The target is the YbjN domain-containing protein from Actinomyces graevenitzii.

Target sequence: MSAQPQVNQERVKTWLENAGLEYTVDSAGIISVNFAVCTVVIGLQHDNFIWVRAVWKANLTCTDAALLQTYVNELNAKRFMPQLGIYGRNTDTPVLRAAVAGIIMEGMSDAQLDEFMDLAIAATEGALRELSTEHPELMGESE

Starting binder sequence: MSEYIEELKEAEPEDIEEILLRYYREVIKSSSSEDIEQLYKILAGFAELKEDPDGFYEFLMSLN

In silico complex, binder last:
């Protein structure tokens, strides 16, 4: 099978533009896309890996993080993707993130990139949307 | 498989990418679904390395 075209930042930006998604890019080349329940961050590691990481906007305490850790472990055991993680568990501001990675060292066709990006965003944002539906108190100001 | 996880646990952050590439090359030869799934989980955590290296290594330590 022939090598596929390289995946680079320009192709990811073009995909986002074609999908109608607004994004920003920082000085390190990391792309951010804002959604209602999360911010999706997209990055490239050289020509080798691409990751899509959604940062949940919920306001978590340490107690919330501890309670959610069991659920996170269950989902990670049941599902191939996304990978959920709680970071900063012992701080005042724990964060729950969902991530999907792809291997791009052999490149991707436009169809492969389209399928990966659709899947990765749907999986990461979707998991956090599901959590937001199940835990509306963590998204709101009351409580 | 466990050899690569042990190697990752002991690696400097700058060496992680190369180890993951080697692991990927081995996994595609074996076609093991378990190894493929574990690789993709580690890769998903790799995104955290620069911002939360302790968190990434804690994740690796949770794998057996």
């Amino acid at each position: 099978m022939s090598a596929q075209p390289q995946v680079n930042q320009e192709r990811v930006k073009t995909w986002l533009e074609n999908a109608g998604l607004e994004y920003t890019v920082d000085s390190a080349g990391i792309i951010s896309v804002n959604f209602a329940v999360c911010t999706v961050v997209i990055g490239l590691q050289h020509d080798n890996f691409i990751w899509v990481r959604a940062v949940w906007k919920a306001n978590l305490t340490c107690t919330d993080a501890a309670l959610l850790q069991t659920y996170v472990n269950e989902l990670n055991a049941k599902r191939f993707m996304p990978q959920l993680g709680i970071y900063g568990r012992n701080t005042d501001t724990p964060v729950l993130r969902a991530a999907v990675a792809g291997i791009i060292m052999e490149g991707m066709s436009d169809a492969q990139l389209d399928e990966f990006m659709d899947l990765a965003i749907a999986a990461t944002e979707g998991a956090l949307r599901e959590l937001s539906t199940e835990h509306p108190e963590l998204m709101g100001e009351s409580e | 498989m466990s050899e690569y996880i042990e190697e990752l646990k002991e690696a400097e952050p700058e060496d992680i990418e190369e180890i993951l590439l080697r692991y990927y090359r081995e996994v595609i030869k074996s076609s093991s679904s378990e190894d493929i799934e574990q690789l993709y989980k580690i890769l998903a955590g790799f995104a955290e390395l620069k911002e939360d290296p302790d968190g990434f290594y804690e994740f690796l330590m949770s794998l057996n």

Every structure and outcome here is a computed prediction, and none comes from a binding measurement.

We begin with E17R and E51D together, and with this pair, affinity for the target will probably decrease. In the starting binder, Glu17 hydrogen-bonds to the target's Gln45, His46 and Asn48, while Glu51 forms a salt bridge with the target's Arg53. One substitution reverses a charge and the other shortens an acid. The variant cannot be placed reliably on the target, and we cannot say which change is responsible.

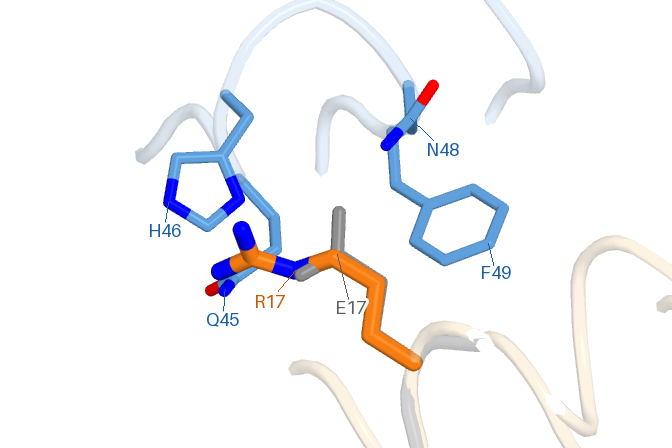
E17R, overlaid on the earlier pose, with the old side chain gray, the new one orange, and target Gln45, His46, Asn48 and Phe49 blue. Each close-up shows one of several predicted models, with close polar atoms joined by dashes; only those that persist from model to model count as bonds in the text.

The L20F variant, set against the running best, is a weaker predicted binder. Leu20, on the binder's second helix, only grazes the target's Phe49. A ring might seem a good way to extend that contact, but no dependable binding arrangement emerges, perhaps because it is too bulky here.

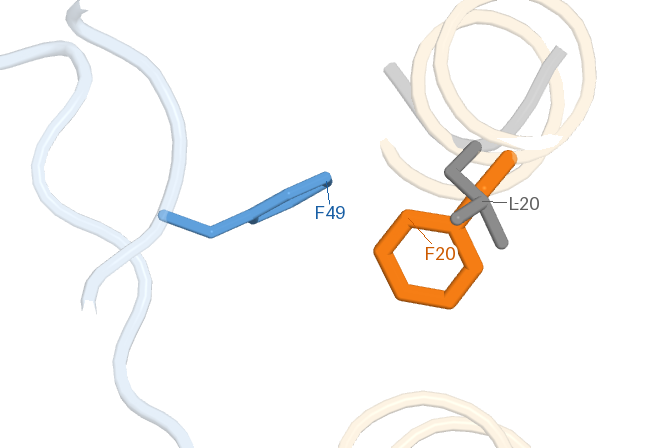
L20F beside the target's Phe49.

The form carrying R25K and E48N is predicted to grip the target about as tightly as the running best. Binder Arg25 rests against the target's Met105, which lysine hardly reaches. Binder Glu48 gives up salt bridges to the target's Arg53 and Arg97, but the asparagine hydrogen-bonds to Arg53 and Tyr87, which may compensate. We keep the starting design.

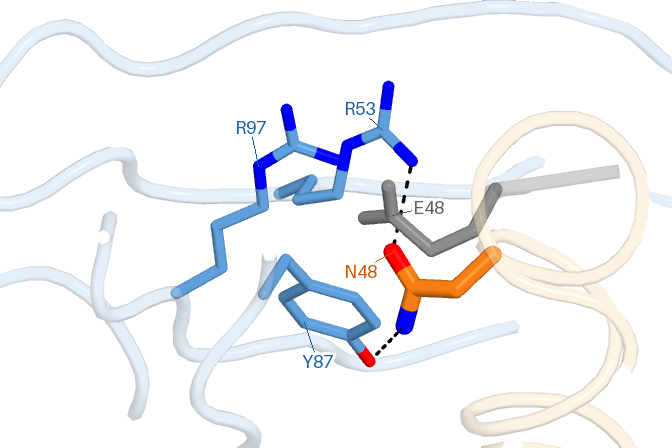
E48N with the target's Arg53, Tyr87 and Arg97.

Now take R25P with E51Q. In silico, affinity declines sharply, and the placement of the binder becomes uncertain. Proline replaces the arginine that meets the target's Met105 and could distort the second helix. Glutamine removes the charge that pairs with the target's Arg53. Either could contribute.

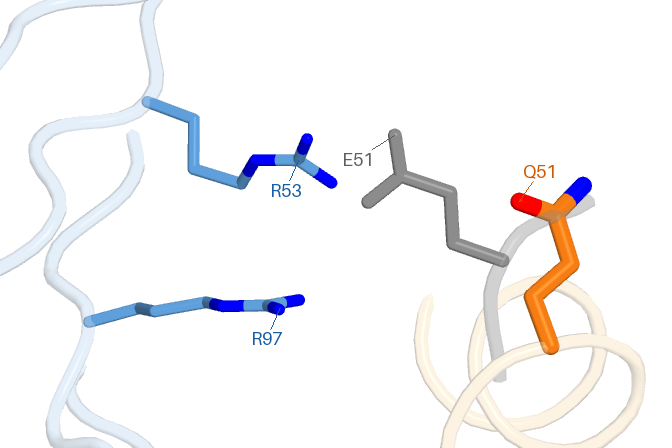
E51Q, superimposed on the earlier pose, with the target's Arg53 and Arg97.

What A44G does to predicted binding is strengthen it. Ala44, on the binder's third helix, sits against the target's Gln83 and Ala99, whereas glycine only brushes these residues, Val100 and Ala101. Around it, contacts shift. Binder Lys41 gains a backbone-to-backbone hydrogen bond with target Phe80, and binder Leu21 and Tyr40 reach target Ile103 and Met81 respectively, though some other contacts go. My inference is that removing the methyl group lets the helix settle better against the target's strands. This becomes the running best.

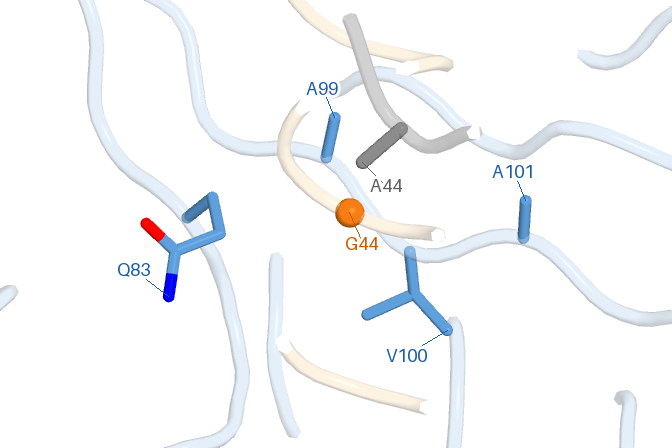
A44G with the target's Gln83, Ala99, Val100 and Ala101.

In the event of E37K, affinity will probably fall a long way. Binder Glu37 lies against Phe80 in a target loop, and with lysine there is no trustworthy model of the complex. The charge reversal may matter, but Glu37 has no salt bridge to the target to lose, so the contacts leave this unexplained.

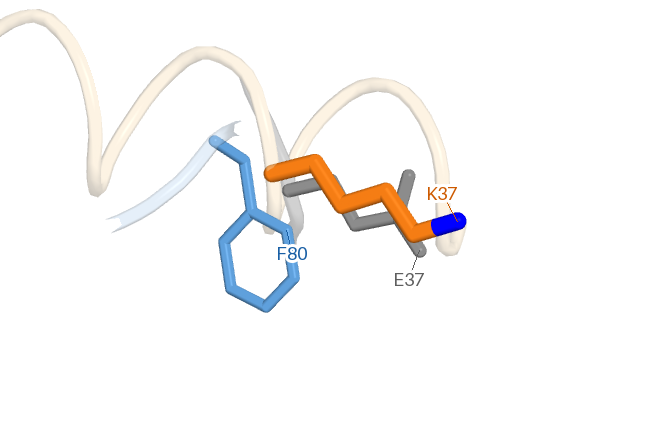
E37K next to the target's Phe80.

E48N alone, set against the running best, gives a much weaker predicted binder, with no clear placement on the target. With Gly44 present, binder Glu48 lies against the target's Leu84, Gly85 and Ala99, and holds Arg97 through a salt bridge and a backbone hydrogen bond. Asparagine was tolerated earlier, alongside R25K, so these new surroundings may depend more on glutamate's reach and charge.

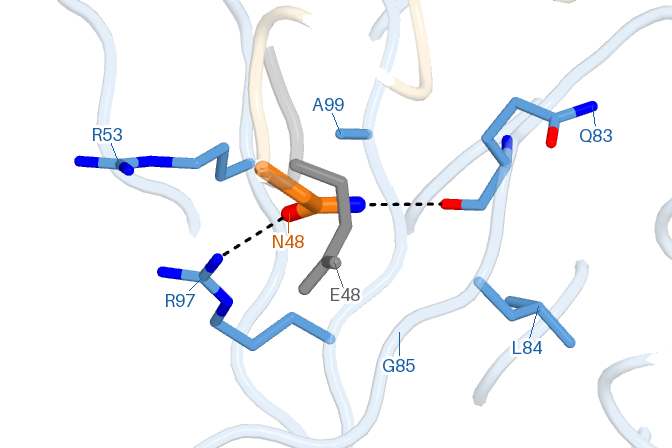
E48N among the target's Arg53, Gln83, Leu84, Gly85, Arg97 and Ala99.

The Y40A form is predicted to grip the target far less tightly. Binder Tyr40 leans on the target's Phe80 and Met81, and with alanine the model cannot settle on a complex. This version of the binder seems to rely on the nonpolar surface that the ring covers.

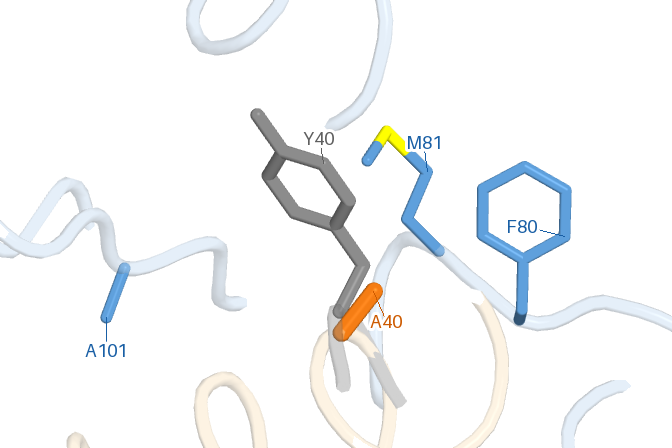
Y40A with the target's Phe80, Met81 and Ala101.

In silico, the K50L variant's affinity improves over the running best. Lys50, in the loop after the binder's third helix, hydrogen-bonds to the target's Gln45 and lies against its Trp51. Leucine gives up the hydrogen bond and keeps the tryptophan contact. Presumably a nonpolar side chain suits that ring better than a charged one, which is costly to shield from water. We carry Leu50 forward with Gly44.

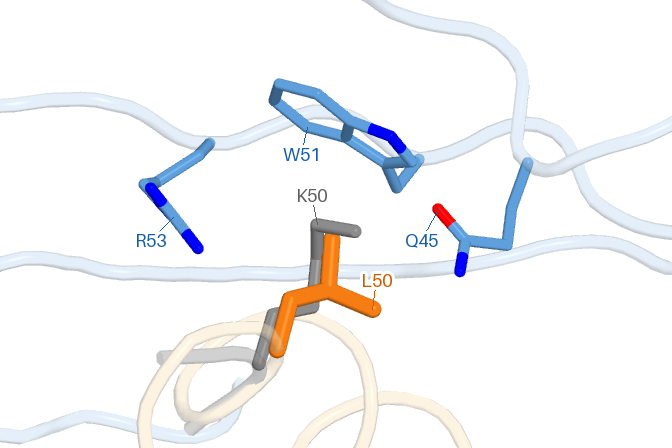
K50L with the target's Gln45, Trp51 and Arg53.

What F59Y does to predicted binding is weaken it greatly. Phe59, on the binder's fourth helix, contacts the target's Gln83. Tyrosine adds only a hydroxyl group, yet the binder's position becomes unreliable, and the contacts do not tell us why.

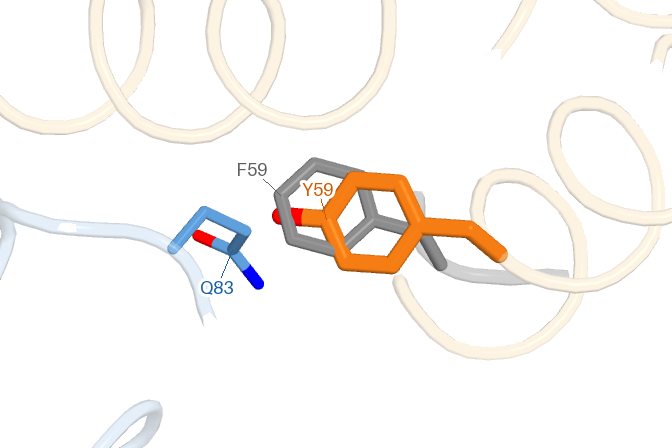
F59Y beside the target's Gln83.

With F46L, affinity will probably drop steeply. Binder Phe46 rests on the target's Phe49, whereas leucine keeps no consistent contact with the target. Elsewhere, binder Glu17 switches a hydrogen bond from target Gln45 to Asn48, and binder Lys41 loses its backbone bond to target Phe80. Leucine is hydrophobic too, but appears too small to span this gap.

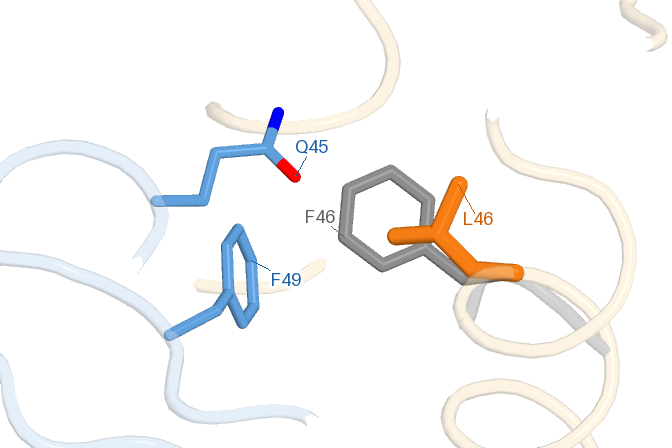
F46L with the target's Gln45 and Phe49.

The E17H variant, compared with the running best, is a far weaker predicted binder. Binder Glu17 hydrogen-bonds to the target's Gln45 and His46. Histidine keeps the bond to Gln45 and the contact with target Phe49, but loses the bond to His46. A carboxylate, able to accept hydrogen bonds through both oxygens, probably bridges these polar neighbors better.

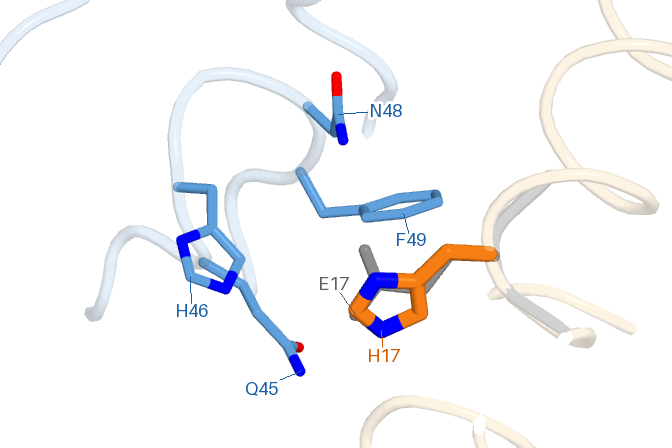
E17H with the target's Gln45, His46, Asn48 and Phe49.

We return to L20F, now with Gly44 and Leu50 in place, and this form is expected to hold the target much less tightly. Binder Leu20 by now sits properly against the target's Phe49, and phenylalanine again yields no convincing complex. Both attempts suggest a space that fits leucine better than a ring.

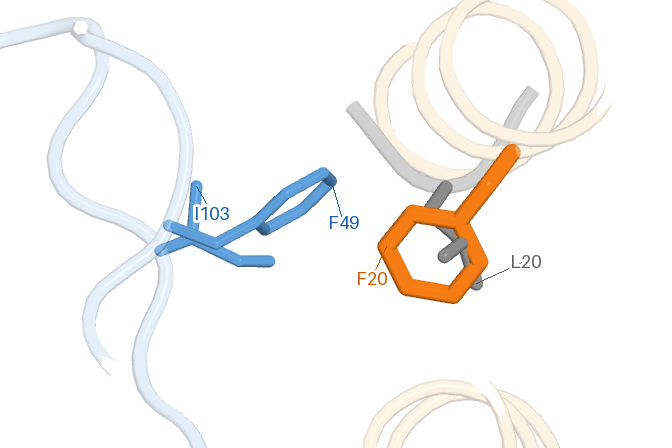
L20F with the target's Phe49 and Ile103.

In silico, the F46W variant's affinity rises above that of the running best. Where the binder's phenylalanine meets only target Phe49, tryptophan also reaches target Gln45 and Ala101. Binder Lys41 additionally gains a hydrogen bond to the backbone of target Arg79. Leucine, phenylalanine and tryptophan thus fare better with increasing size, which suggests room here that a broad ring can fill. Trp46 joins the running best.

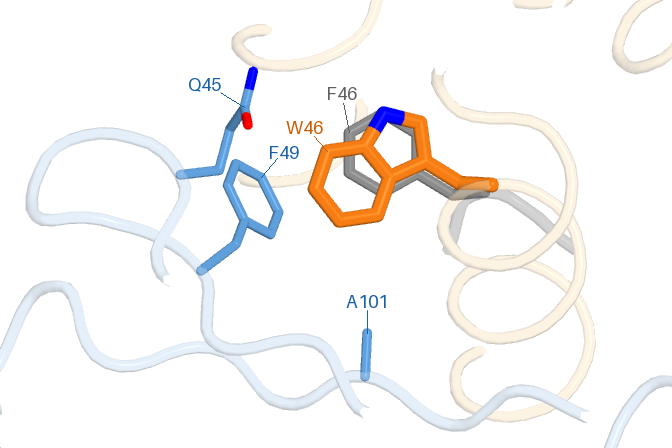
F46W with the target's Gln45, Phe49 and Ala101.

What E51D and F59Y together do to predicted binding is leave it about as it is. Binder Glu51 now forms salt bridges with the target's Arg53 and Arg97, and the shorter aspartate keeps only the latter. Binder Tyr59 hydrogen-bonds to target Gln83, which phenylalanine scarcely reaches in this design. Binder Tyr24 and Glu58 also gain polar contacts with target Glu106 and Arg89 respectively. Gains may offset losses, and F59Y's earlier penalty seems to depend on context. Neither substitution is kept.

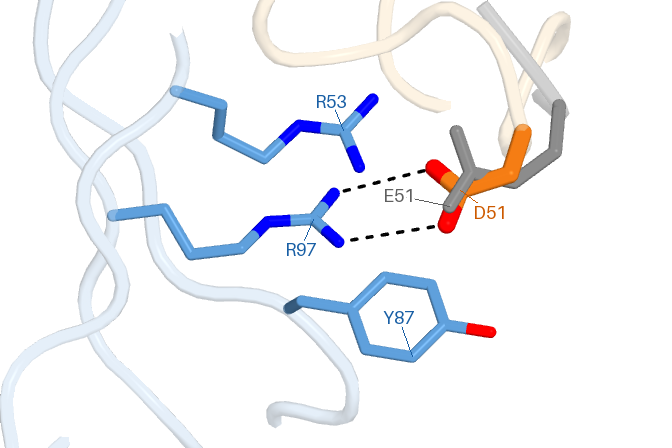
E51D with the target's Arg53, Tyr87 and Arg97.

In the event of Y40A on this newer background, affinity will probably stay roughly where it is. Alanine loses tyrosine's contact with target Met81 but still touches Phe80. The same substitution was very costly before Leu50 and Trp46 arrived, so they may have made the binder less dependent on this ring. The running best retains Tyr40.

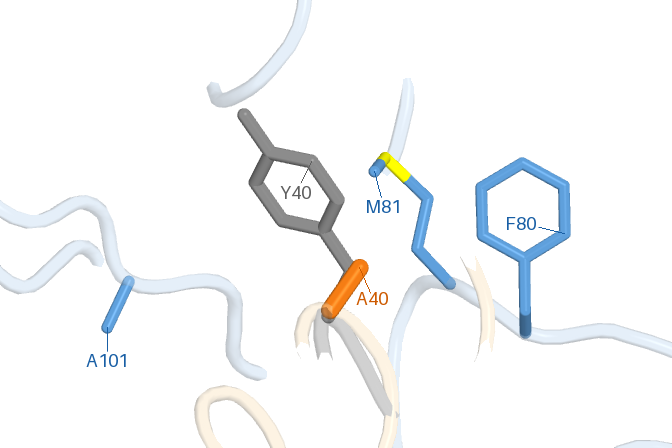
Y40A, on the newer background, with the target's Phe80, Met81 and Ala101.

The variant with R25Q and G45K, set against the running best, is a stronger predicted binder. Glutamine preserves the contact that binder Arg25 makes with target Met105. Binder Gly45 is only just in touch with target Gln83, whereas lysine lies along it and hydrogen-bonds to the backbone of target Leu84. Binder Lys41 loses its bond to target Arg79, and binder Leu43 its contact with target Ala101. The new lysine's contacts are a plausible source of the gain, but neither substitution is tested alone. We keep both.

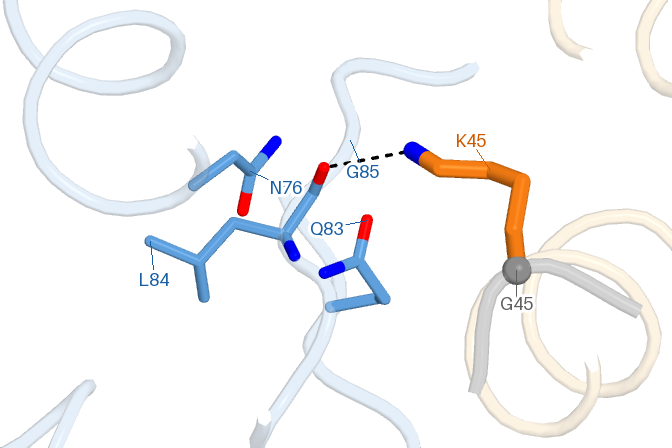
G45K with the target's Asn76, Gln83, Leu84 and Gly85.

That gives us the best design overall, carrying R25Q, A44G, G45K, F46W and K50L. Its interface is modelled with confidence, and it is predicted to bind far better than the starting design.

Final binder sequence: MSEYIEELKEAEPEDIEEILLRYYQEVIKSSSSEDIEQLYKILGKWAELLEDPDGFYEFLMSLN

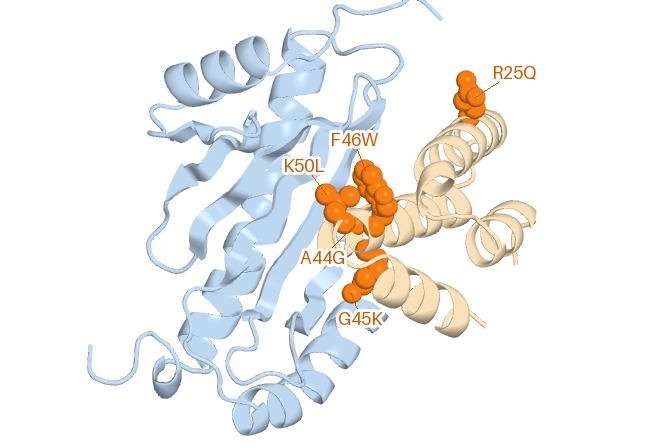
The whole final complex, with the target pale blue, the binder pale orange, and side chains that differ from the start as orange spheres.

So what does this target want? The predictions favor nonpolar cover for its Phe49, Trp51, Ala101, Ile103 and Met105, supplied by the binder's Leu20, Leu21, Tyr24, Leu43, Trp46 and Leu50. Size matters position by position: a large aromatic at 46, leucine at 20 and 50, and glycine at 44, close to the target's strands. Binder Tyr40 covers target Phe80 and Met81, though it appears to matter less once Trp46 and Leu50 are present.

Around that patch, the predictions favor glutamate at binder position 17 for the target's Gln45 and His46, and acids at 48 and 51 for its Arg53 and Arg97. Lysine at 45, reaching the backbone of target Leu84, is favored in company with glutamine at 25.

They argue against phenylalanine at binder position 20, leucine at 46, histidine at 17 and lysine at 37, and, less directly, against arginine at 17 and proline at 25. Asparagine at 48, alanine at 40 and tyrosine at 59 are each tolerated in one setting and very costly in another, so judge them against the rest of the binder.